# Antibody side chains against a DUF86 domain-containing protein

The target is a DUF86 domain-containing protein from Cytophagales: MTAYTQQLEEFIQDVLITIHANIRDLEEKKSFADPEEHDYIDGRLFSYIEMMAVLRASARDAGIDPAAIGL

The starting antibody Fv, numbered sequentially along each chain, is: VH: QVQLVQSGPEVKKPGASVKVSCKASGYTFLLYYMSWVRQAPGQGLEWLGWIIPSDGGTNYAQKFQGRVTMTTDTSTSTASMELRSLRSDDTAVYYCAREELIYFSVKRGRFSYSLGPWGQGTLVTVSS VL: DIQMTQSPVSLSASVGDRVTITCRASQSIGSNLNWYQQKPGRAPKLLIYYATLLQTGGPSRFSGRGSETEFSLTISSLQPEDFATYYCQQGSSSSSTFGQGTKLEIK

Modelled complex:
Amino acid sequence: MTAYTQQLEEFIQDVLITIHANIRDLEEKKSFADPEEHDYIDGRLFSYIEMMAVLRASARDAGIDPAAIGL
Amino acid sequence: QVQLVQSGPEVKKPGASVKVSCKASGYTFLLYYMSWVRQAPGQGLEWLGWIIPSDGGTNYAQKFQGRVTMTTDTSTSTASMELRSLRSDDTAVYYCAREELIYFSVKRGRFSYSLGPWGQGTLVTVSS
Amino acid sequence: DIQMTQSPVSLSASVGDRVTITCRASQSIGSNLNWYQQKPGRAPKLLIYYATLLQTGGPSRFSGRGSETEFSLTISSLQPEDFATYYCQQGSSSSSTFGQGTKLEIK
Repeated sequence: MTAYTQQLEEFIQDVLITIHANIRDLEEKKSFADPEEHDYIDGRLFSYIEMMAVLRASARDAGIDPAAIGL
Repeated sequence: QVQLVQSGPEVKKPGASVKVSCKASGYTFLLYYMSWVRQAPGQGLEWLGWIIPSDGGTNYAQKFQGRVTMTTDTSTSTASMELRSLRSDDTAVYYCAREELIYFSVKRGRFSYSLGPWGQGTLVTVSS
Repeated sequence: DIQMTQSPVSLSASVGDRVTITCRASQSIGSNLNWYQQKPGRAPKLLIYYATLLQTGGPSRFSGRGSETEFSLTISSLQPEDFATYYCQQGSSSSSTFGQGTKLEIK
């Protein structure tokens, strides 16, 4: 495995871990947020849901099982 | 509170199909995979597959390829599993279970999934 | 496909005993190993995840050990409510497999 290929794998893993952390943080915020804030938080969660769908489609097109890389 | 409520028991004859539904509440349905697991009487747990509600993507266990179809209805937060060409050894309790990415970190080998919460189970009996 | 093999298949023990159940994976799964507890007539319940981490609210008498291919679940002092069947499961989403189960019965 080349040094460049390893760097790309680590980059992708770091991005995905950050995405999951952000989603987890939004879910936690929703658990104690006032009901009037729920639409805003849901809007942000929906944006992540759409982004994850794009990433899954791209992974599948590349022959990568999305679940195997945390998608 | 997260809750998965499944449809009632079914009695079927060999060759028929069965559809089990699972209504989710208390969490953002589109964020999580939904898995299906069955347990024949006196036997262990057997995974059938999962579905991604947000895009309809599925992954079926090889044993069930061609016989199982999983779907979701996002407007009602409901997952469904259909098993076709039933045989007597398909008699089992069928569970839905939310699949969660329970562990992730910056270190290599970093994504681990677990199942929970589970639905109450649906007994499907296949007999002549 | 990764096969998960549990031993023993069943076990009789007394309240207060120290009990250890093992799980072997047919190839390395790192620490991607979960333990579930199932009581009769009930759905399974997550107990240990990522080989060693106790699920929130779980009793501290339960501990998990191991990595790669060899794992164990230990109950340090068996309580009446611990009589159940225990399953290991590899936590990879590409092929989710369970061990065959270990039934823990009161002696």

All structures and binding outcomes here are computed predictions, and none comes from an assay.

## The heavy-chain loops and the light-chain edge

Problem 1. Gain, loss or no change from heavy S54→D?

Solution. A predicted gain, and this candidate becomes the current lead. Serine's hydrogen bond to target R56 becomes a salt bridge, so the added negative charge likely helps. Heavy T28 also picks up target E27 and I49.

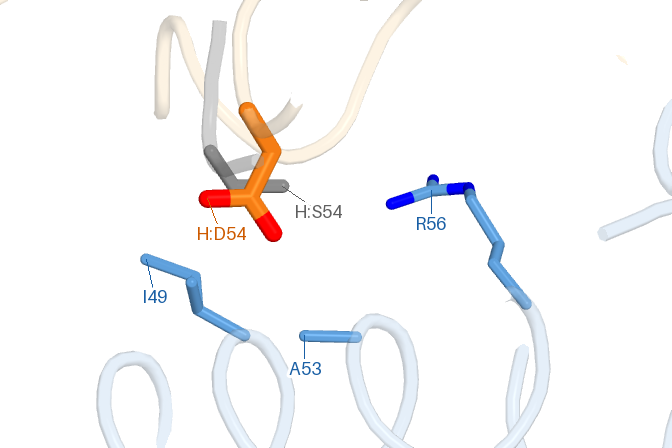
Heavy S54→D near target I49, A53 and R56, with the old side chain gray, the new one orange and the target blue. Dashes in these pictures mark polar contacts in a single prediction; a bond that most other predictions lack is treated as absent in the text.

Problem 2. Is the binder worse than the current lead after heavy L31→Y + heavy I52→K + light S93→W?

Solution. Yes, it is predicted to bind far worse. Heavy Y31 adds a hydrogen bond to target H20, and heavy K52 trades packing on target R56 for a salt bridge with D65. Light W93 loses serine's hydrogen bond to the target A67 backbone. No single swap can be blamed.

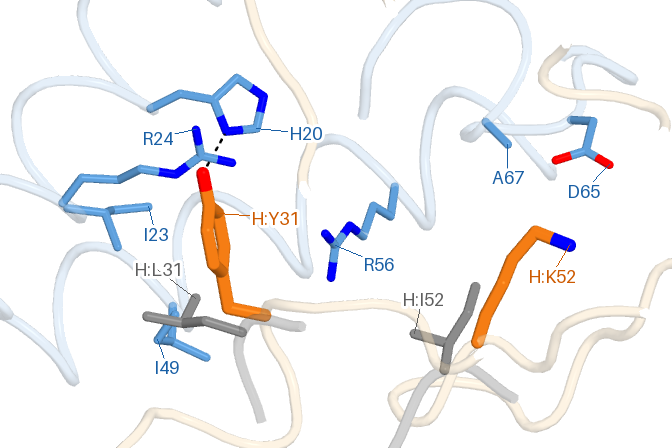
Heavy L31→Y + I52→K near target H20, I23, I49, R56 and D65.

Problem 3. Does heavy L31→W + D55→H + V106→A improve binding?

Solution. No, predicted binding is far worse, and the complex cannot be placed reliably. Tryptophan may crowd leucine's place against target I23 and I49, and histidine cannot replace aspartate's salt bridge to target R60, but these are guesses.

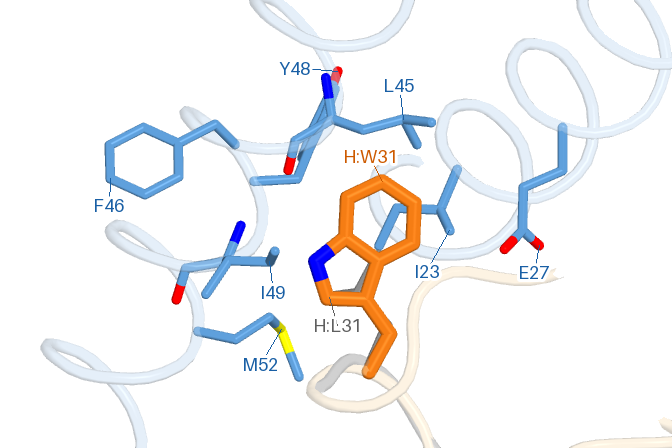
Heavy L31→W, laid onto the earlier design's pose, near target I23, I49 and M52.

Problem 4. Does light S94→T leave binding better or worse?

Solution. Neither; predicted binding is about equal, and the current lead stays. Serine makes no lasting contact and threonine only grazes target D65, suggesting a peripheral position.

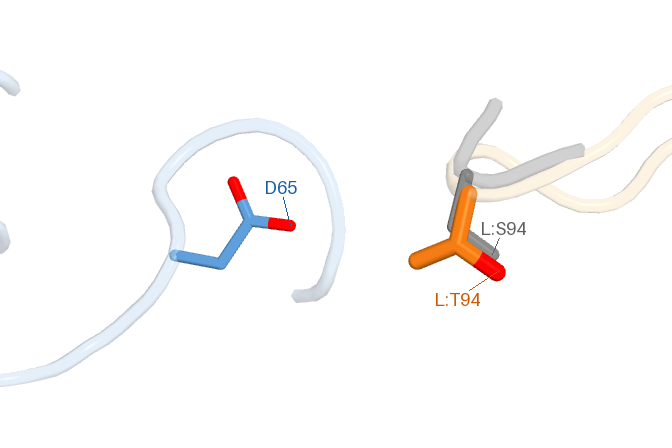
Light S94→T near target D65.

## Packing along the target's helices and tail

Problem 5. Gain, loss or no change from heavy L101→Y + V106→P + Y113→W?

Solution. A predicted gain, and all three carry forward. Heavy Y101 keeps leucine's packing on target H20 and G70 and adds hydrogen bonds to R24 and I69. Heavy W113 keeps the hydrogen bond to the target A67 backbone and now packs there too, while heavy P106 only brushes the target. The aromatics plausibly fill space better, though this candidate cannot divide the credit.

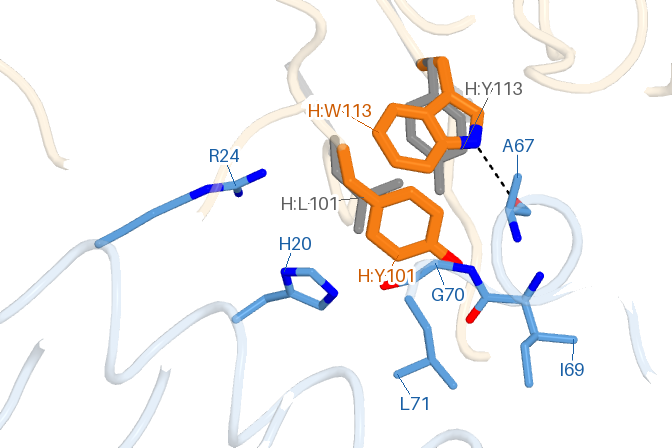
Heavy L101→Y + Y113→W near target H20, R24, A67, I69 and G70.

Problem 6. Is the binder worse after heavy L31→M?

Solution. Yes, far worse in the prediction. Both side chains pack on target I23 and I49, though heavy D55 loses a recently gained salt bridge to target R56. The local contacts do not explain the drop; leucine's branched shape may fit better.

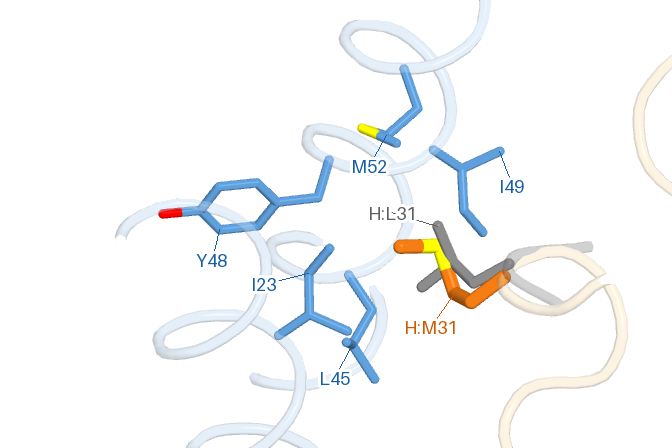
Heavy L31→M near target I23, I49 and M52.

Problem 7. Does heavy I52→M improve binding?

Solution. Yes, predicted binding improves, making this the current lead. Both residues pack on target R56, but heavy L31, Y101 and F111 now reach target M52, I17 and Q13, respectively. Flexible methionine may let the whole interface settle closer.

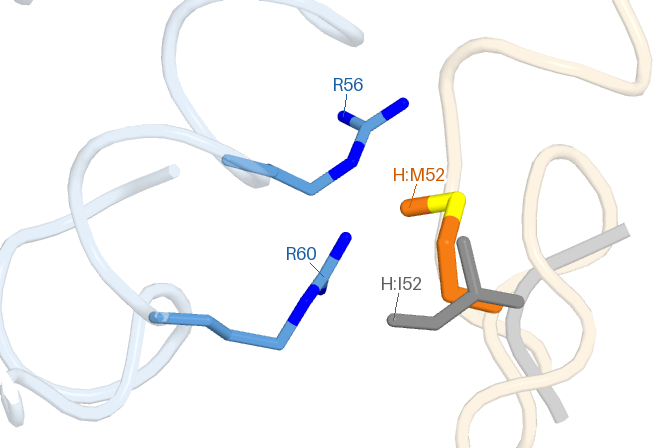
Heavy I52→M near target R56 and R60.

Problem 8. Tell me whether heavy L31→K leaves binding better or worse.

Solution. Far worse, by prediction. Lysine still lies against target I23 and I49 and hydrogen-bonds to H20, but loses target M52. A charge probably suits this hydrophobic patch poorly, although uncharged methionine also lost, so shape seems to matter too.

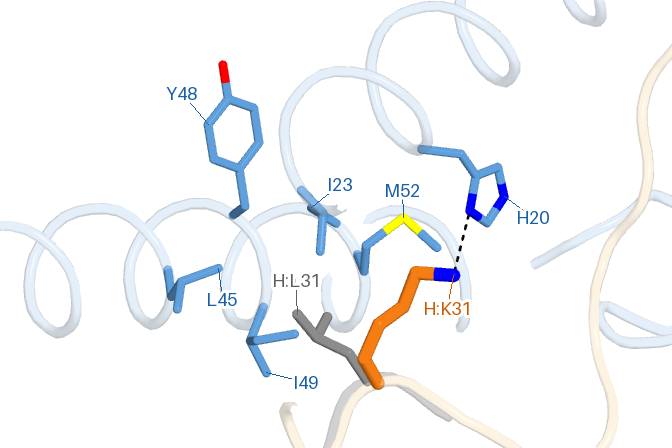
Heavy L31→K near target H20, I23, I49 and M52.

Problem 9. Gain, loss or no change from heavy T28→P + Y101→I + G109→S?

Solution. A predicted loss. Proline lacks both the backbone NH and the hydroxyl of threonine, and the hydrogen bonds to target E27 vanish. Heavy I101 no longer reaches target I17. Either could outweigh the new packing of heavy S109 on target Q13.

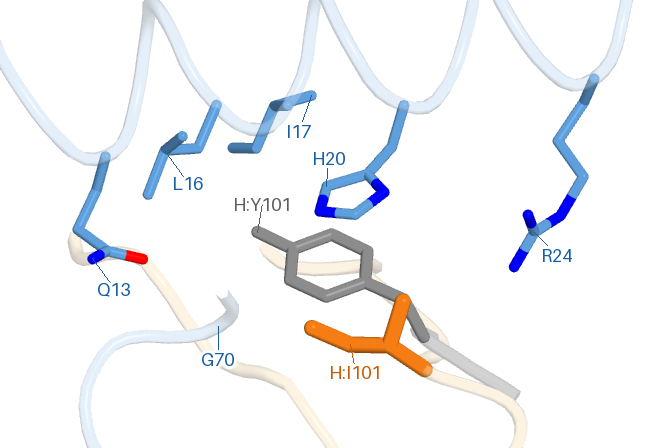
Heavy Y101→I near target I17, H20, R24 and G70.

## Around the target's charged residues and tail

Problem 10. Is the binder worse after heavy M52→I + R108→P + W113→Y?

Solution. Yes, it is expected to bind worse. Heavy I52 still packs on target R56, but proline forfeits arginine's salt bridge to target E10, and tyrosine loses tryptophan's packing on target G70 and L71. Their separate effects are unresolved here.

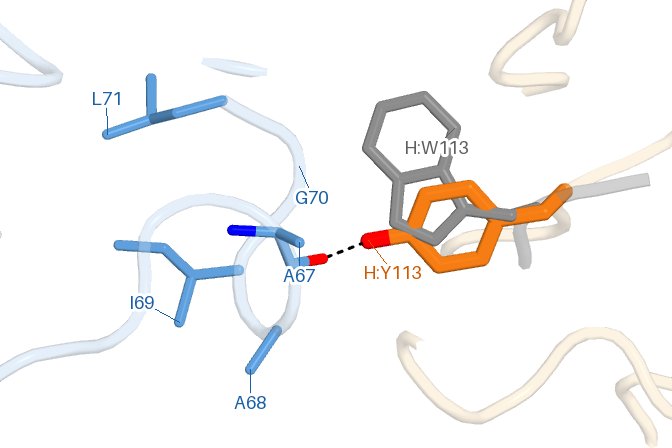
Heavy W113→Y near target A67, G70 and L71.

Problem 11. Does heavy M52→S improve binding?

Solution. No, it makes predicted binding far worse. Serine scarcely reaches target R56, and heavy Y101 and W113 lose some packing. With methionine ahead of isoleucine and far ahead of serine, the position appears to want a long nonpolar side chain.

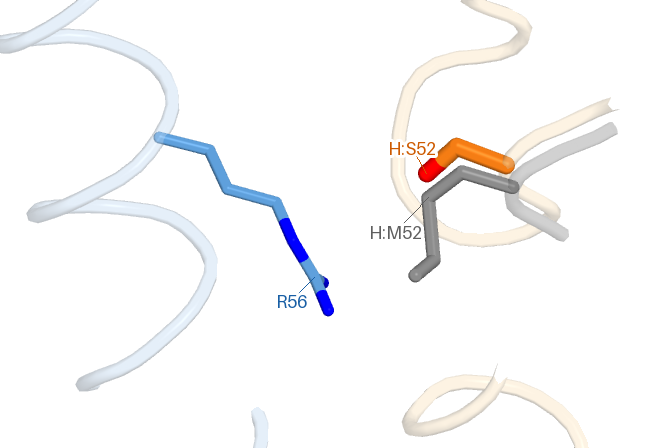
Heavy M52→S near target R56.

Problem 12. Does heavy W113→Y alone leave binding better or worse?

Solution. Worse, as modelled. The hydrogen bond to the target A67 backbone survives, but packing on G70 and L71 goes, as does the salt bridge from heavy E100 to target R24. Tryptophan's larger ring likely covers the target's tail better.

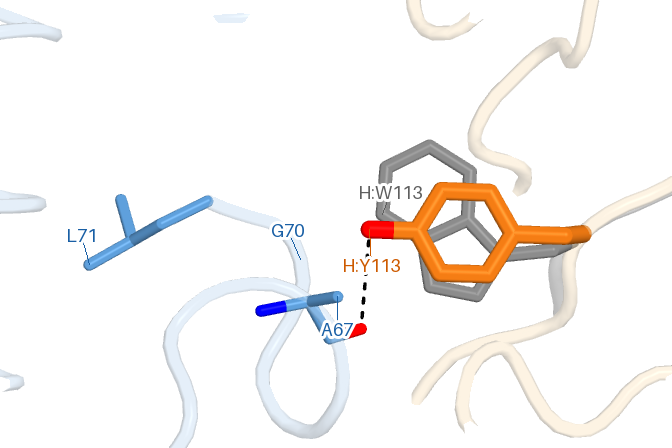
Heavy W113→Y near target A67, G70 and L71.

Problem 13. Gain, loss or no change from heavy D55→W + Y101→S + K107→H?

Solution. A large predicted loss. Heavy W55 packs on target R60 and P66 but gives up salt bridges to R56 and R60. Heavy S101 only skims the surface tyrosine covered. These seem likelier causes than heavy position 107, where neither residue holds a contact.

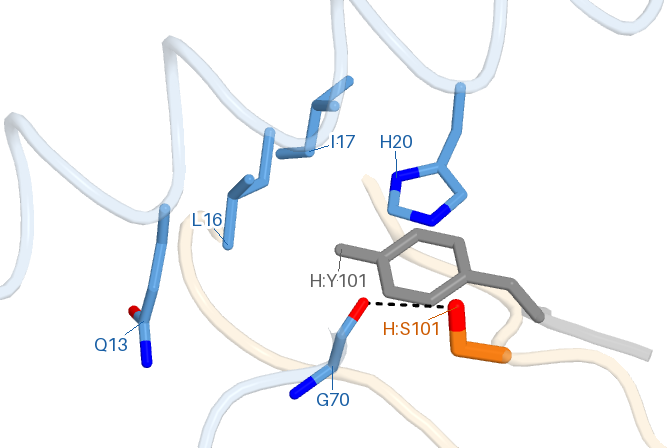
Heavy Y101→S near target I17, H20 and G70.

Problem 14. Is the binder worse after heavy T28→R + heavy L30→A + light S93→N?

Solution. Yes, it is predicted to be far worse. Heavy R28 bridges to target D42 but sits near the like charge of target K30 and loses threonine's side-chain hydrogen bond to E27. Heavy A30 offers target I49 less bulk, and light N93 loses the hydrogen bonds to the target A67 and A68 backbone. Any of these may contribute.

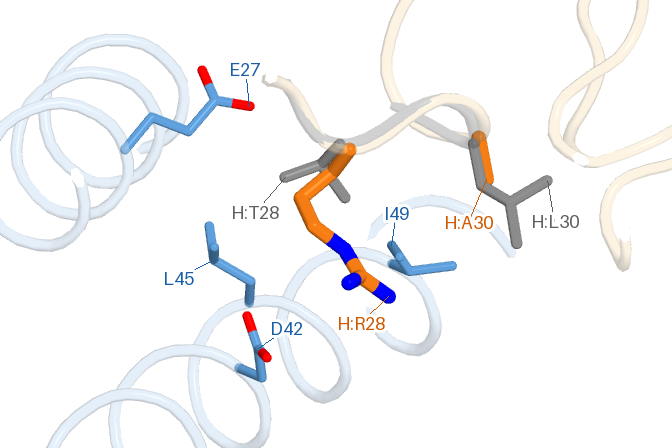
Heavy T28→R + L30→A near target E27, D42, L45 and I49.

## The surface around target H20

Problem 15. Does heavy Y33→V + D54→L + Y101→F improve binding?

Solution. No, computed binding is far worse. Heavy V33 loses tyrosine's packing on target A67 and L71. Heavy L54 trades the salt bridge to target R56 for nonpolar contacts, and heavy F101 misses target I17. Given the earlier gain from aspartate, the lost charge is a plausible contributor.

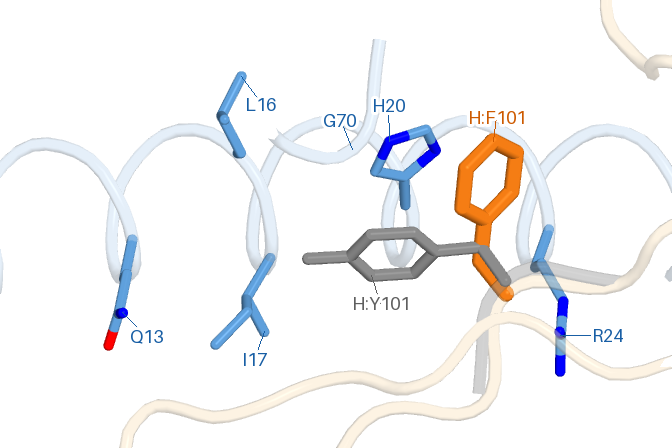
Heavy Y101→F near target I17, H20, R24 and G70.

Problem 16. Tell me whether heavy Y101→T leaves binding better or worse.

Solution. Worse, in the prediction. Threonine keeps the backbone hydrogen bond to target R24 but loses the packing on I17, H20 and G70. Heavy Y103 picks up H20 and G70, apparently without making up for the missing ring.

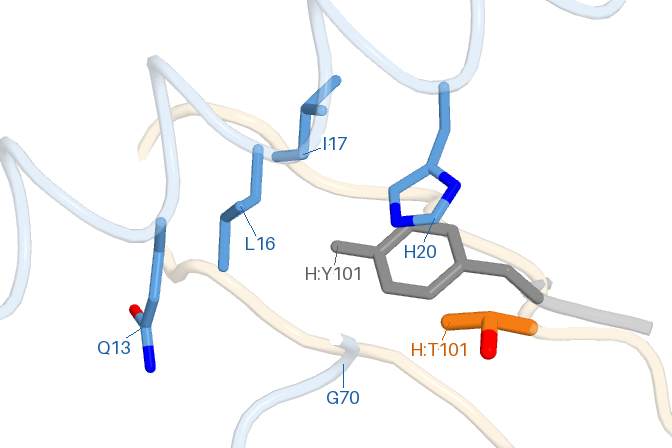
Heavy Y101→T near target I17, H20 and G70.

Problem 17. Gain, loss or no change from heavy L30→P + heavy Y101→F + light S93→K?

Solution. A predicted loss. Heavy P30 still packs on target I49, and heavy F101 keeps tyrosine's contacts. Light K93 loses the hydrogen bonds to the target A67 and A68 backbone, a possible cause, though no swap is isolated.

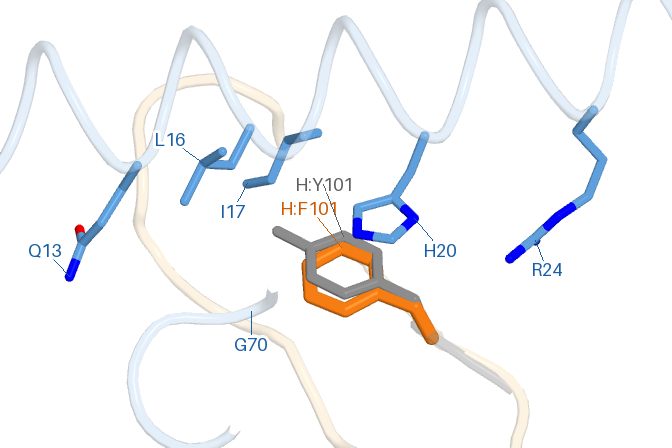
Heavy Y101→F near target I17, H20, R24 and G70.

## What the target wants

The best design is the candidate from Problem 7, carrying heavy I52→M + S54→D + L101→Y + V106→P + Y113→W. It has a confidently modelled interface and is predicted to bind far better than the start: VH: QVQLVQSGPEVKKPGASVKVSCKASGYTFLLYYMSWVRQAPGQGLEWLGWIMPDDGGTNYAQKFQGRVTMTTDTSTSTASMELRSLRSDDTAVYYCAREEYIYFSPKRGRFSWSLGPWGQGTLVTVSS VL: DIQMTQSPVSLSASVGDRVTITCRASQSIGSNLNWYQQKPGRAPKLLIYYATLLQTGGPSRFSGRGSETEFSLTISSLQPEDFATYYCQQGSSSSSTFGQGTKLEIK

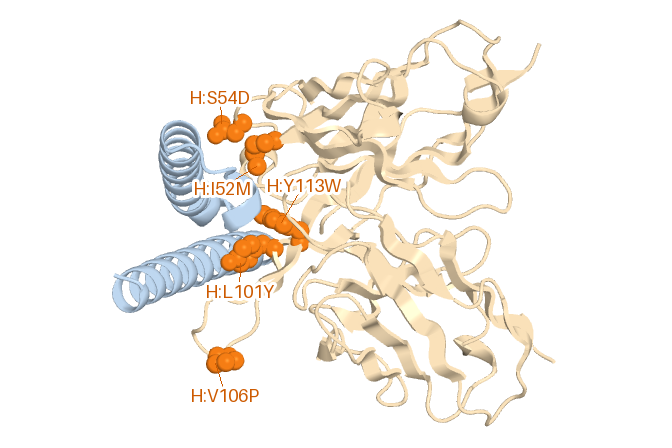
The final complex, with the target pale blue, the binder pale orange and side chains that differ from the start as orange spheres.

The predictions favor leucine at heavy 31 against target I23, I49 and M52, and methionine at heavy 52 beside an aspartate at heavy 54, both facing target R56. They favor large aromatics too: tyrosine at heavy 101 over target I17, H20 and G70, and tryptophan at heavy 113 along the tail from A67 to L71.

With less certainty, since these changed only in combinations, they favor keeping heavy T28 for target E27, heavy Y33 for A67 and L71, heavy D55 for R56 and R60, heavy R108 for E10, and light S93 for the A67 and A68 backbone.

They argue against replacing heavy L31, even conservatively, shrinking heavy 52, 101 or 113, and trading the aspartates for nonpolar bulk. A new hydrogen bond or salt bridge alone is no promise of better predicted binding.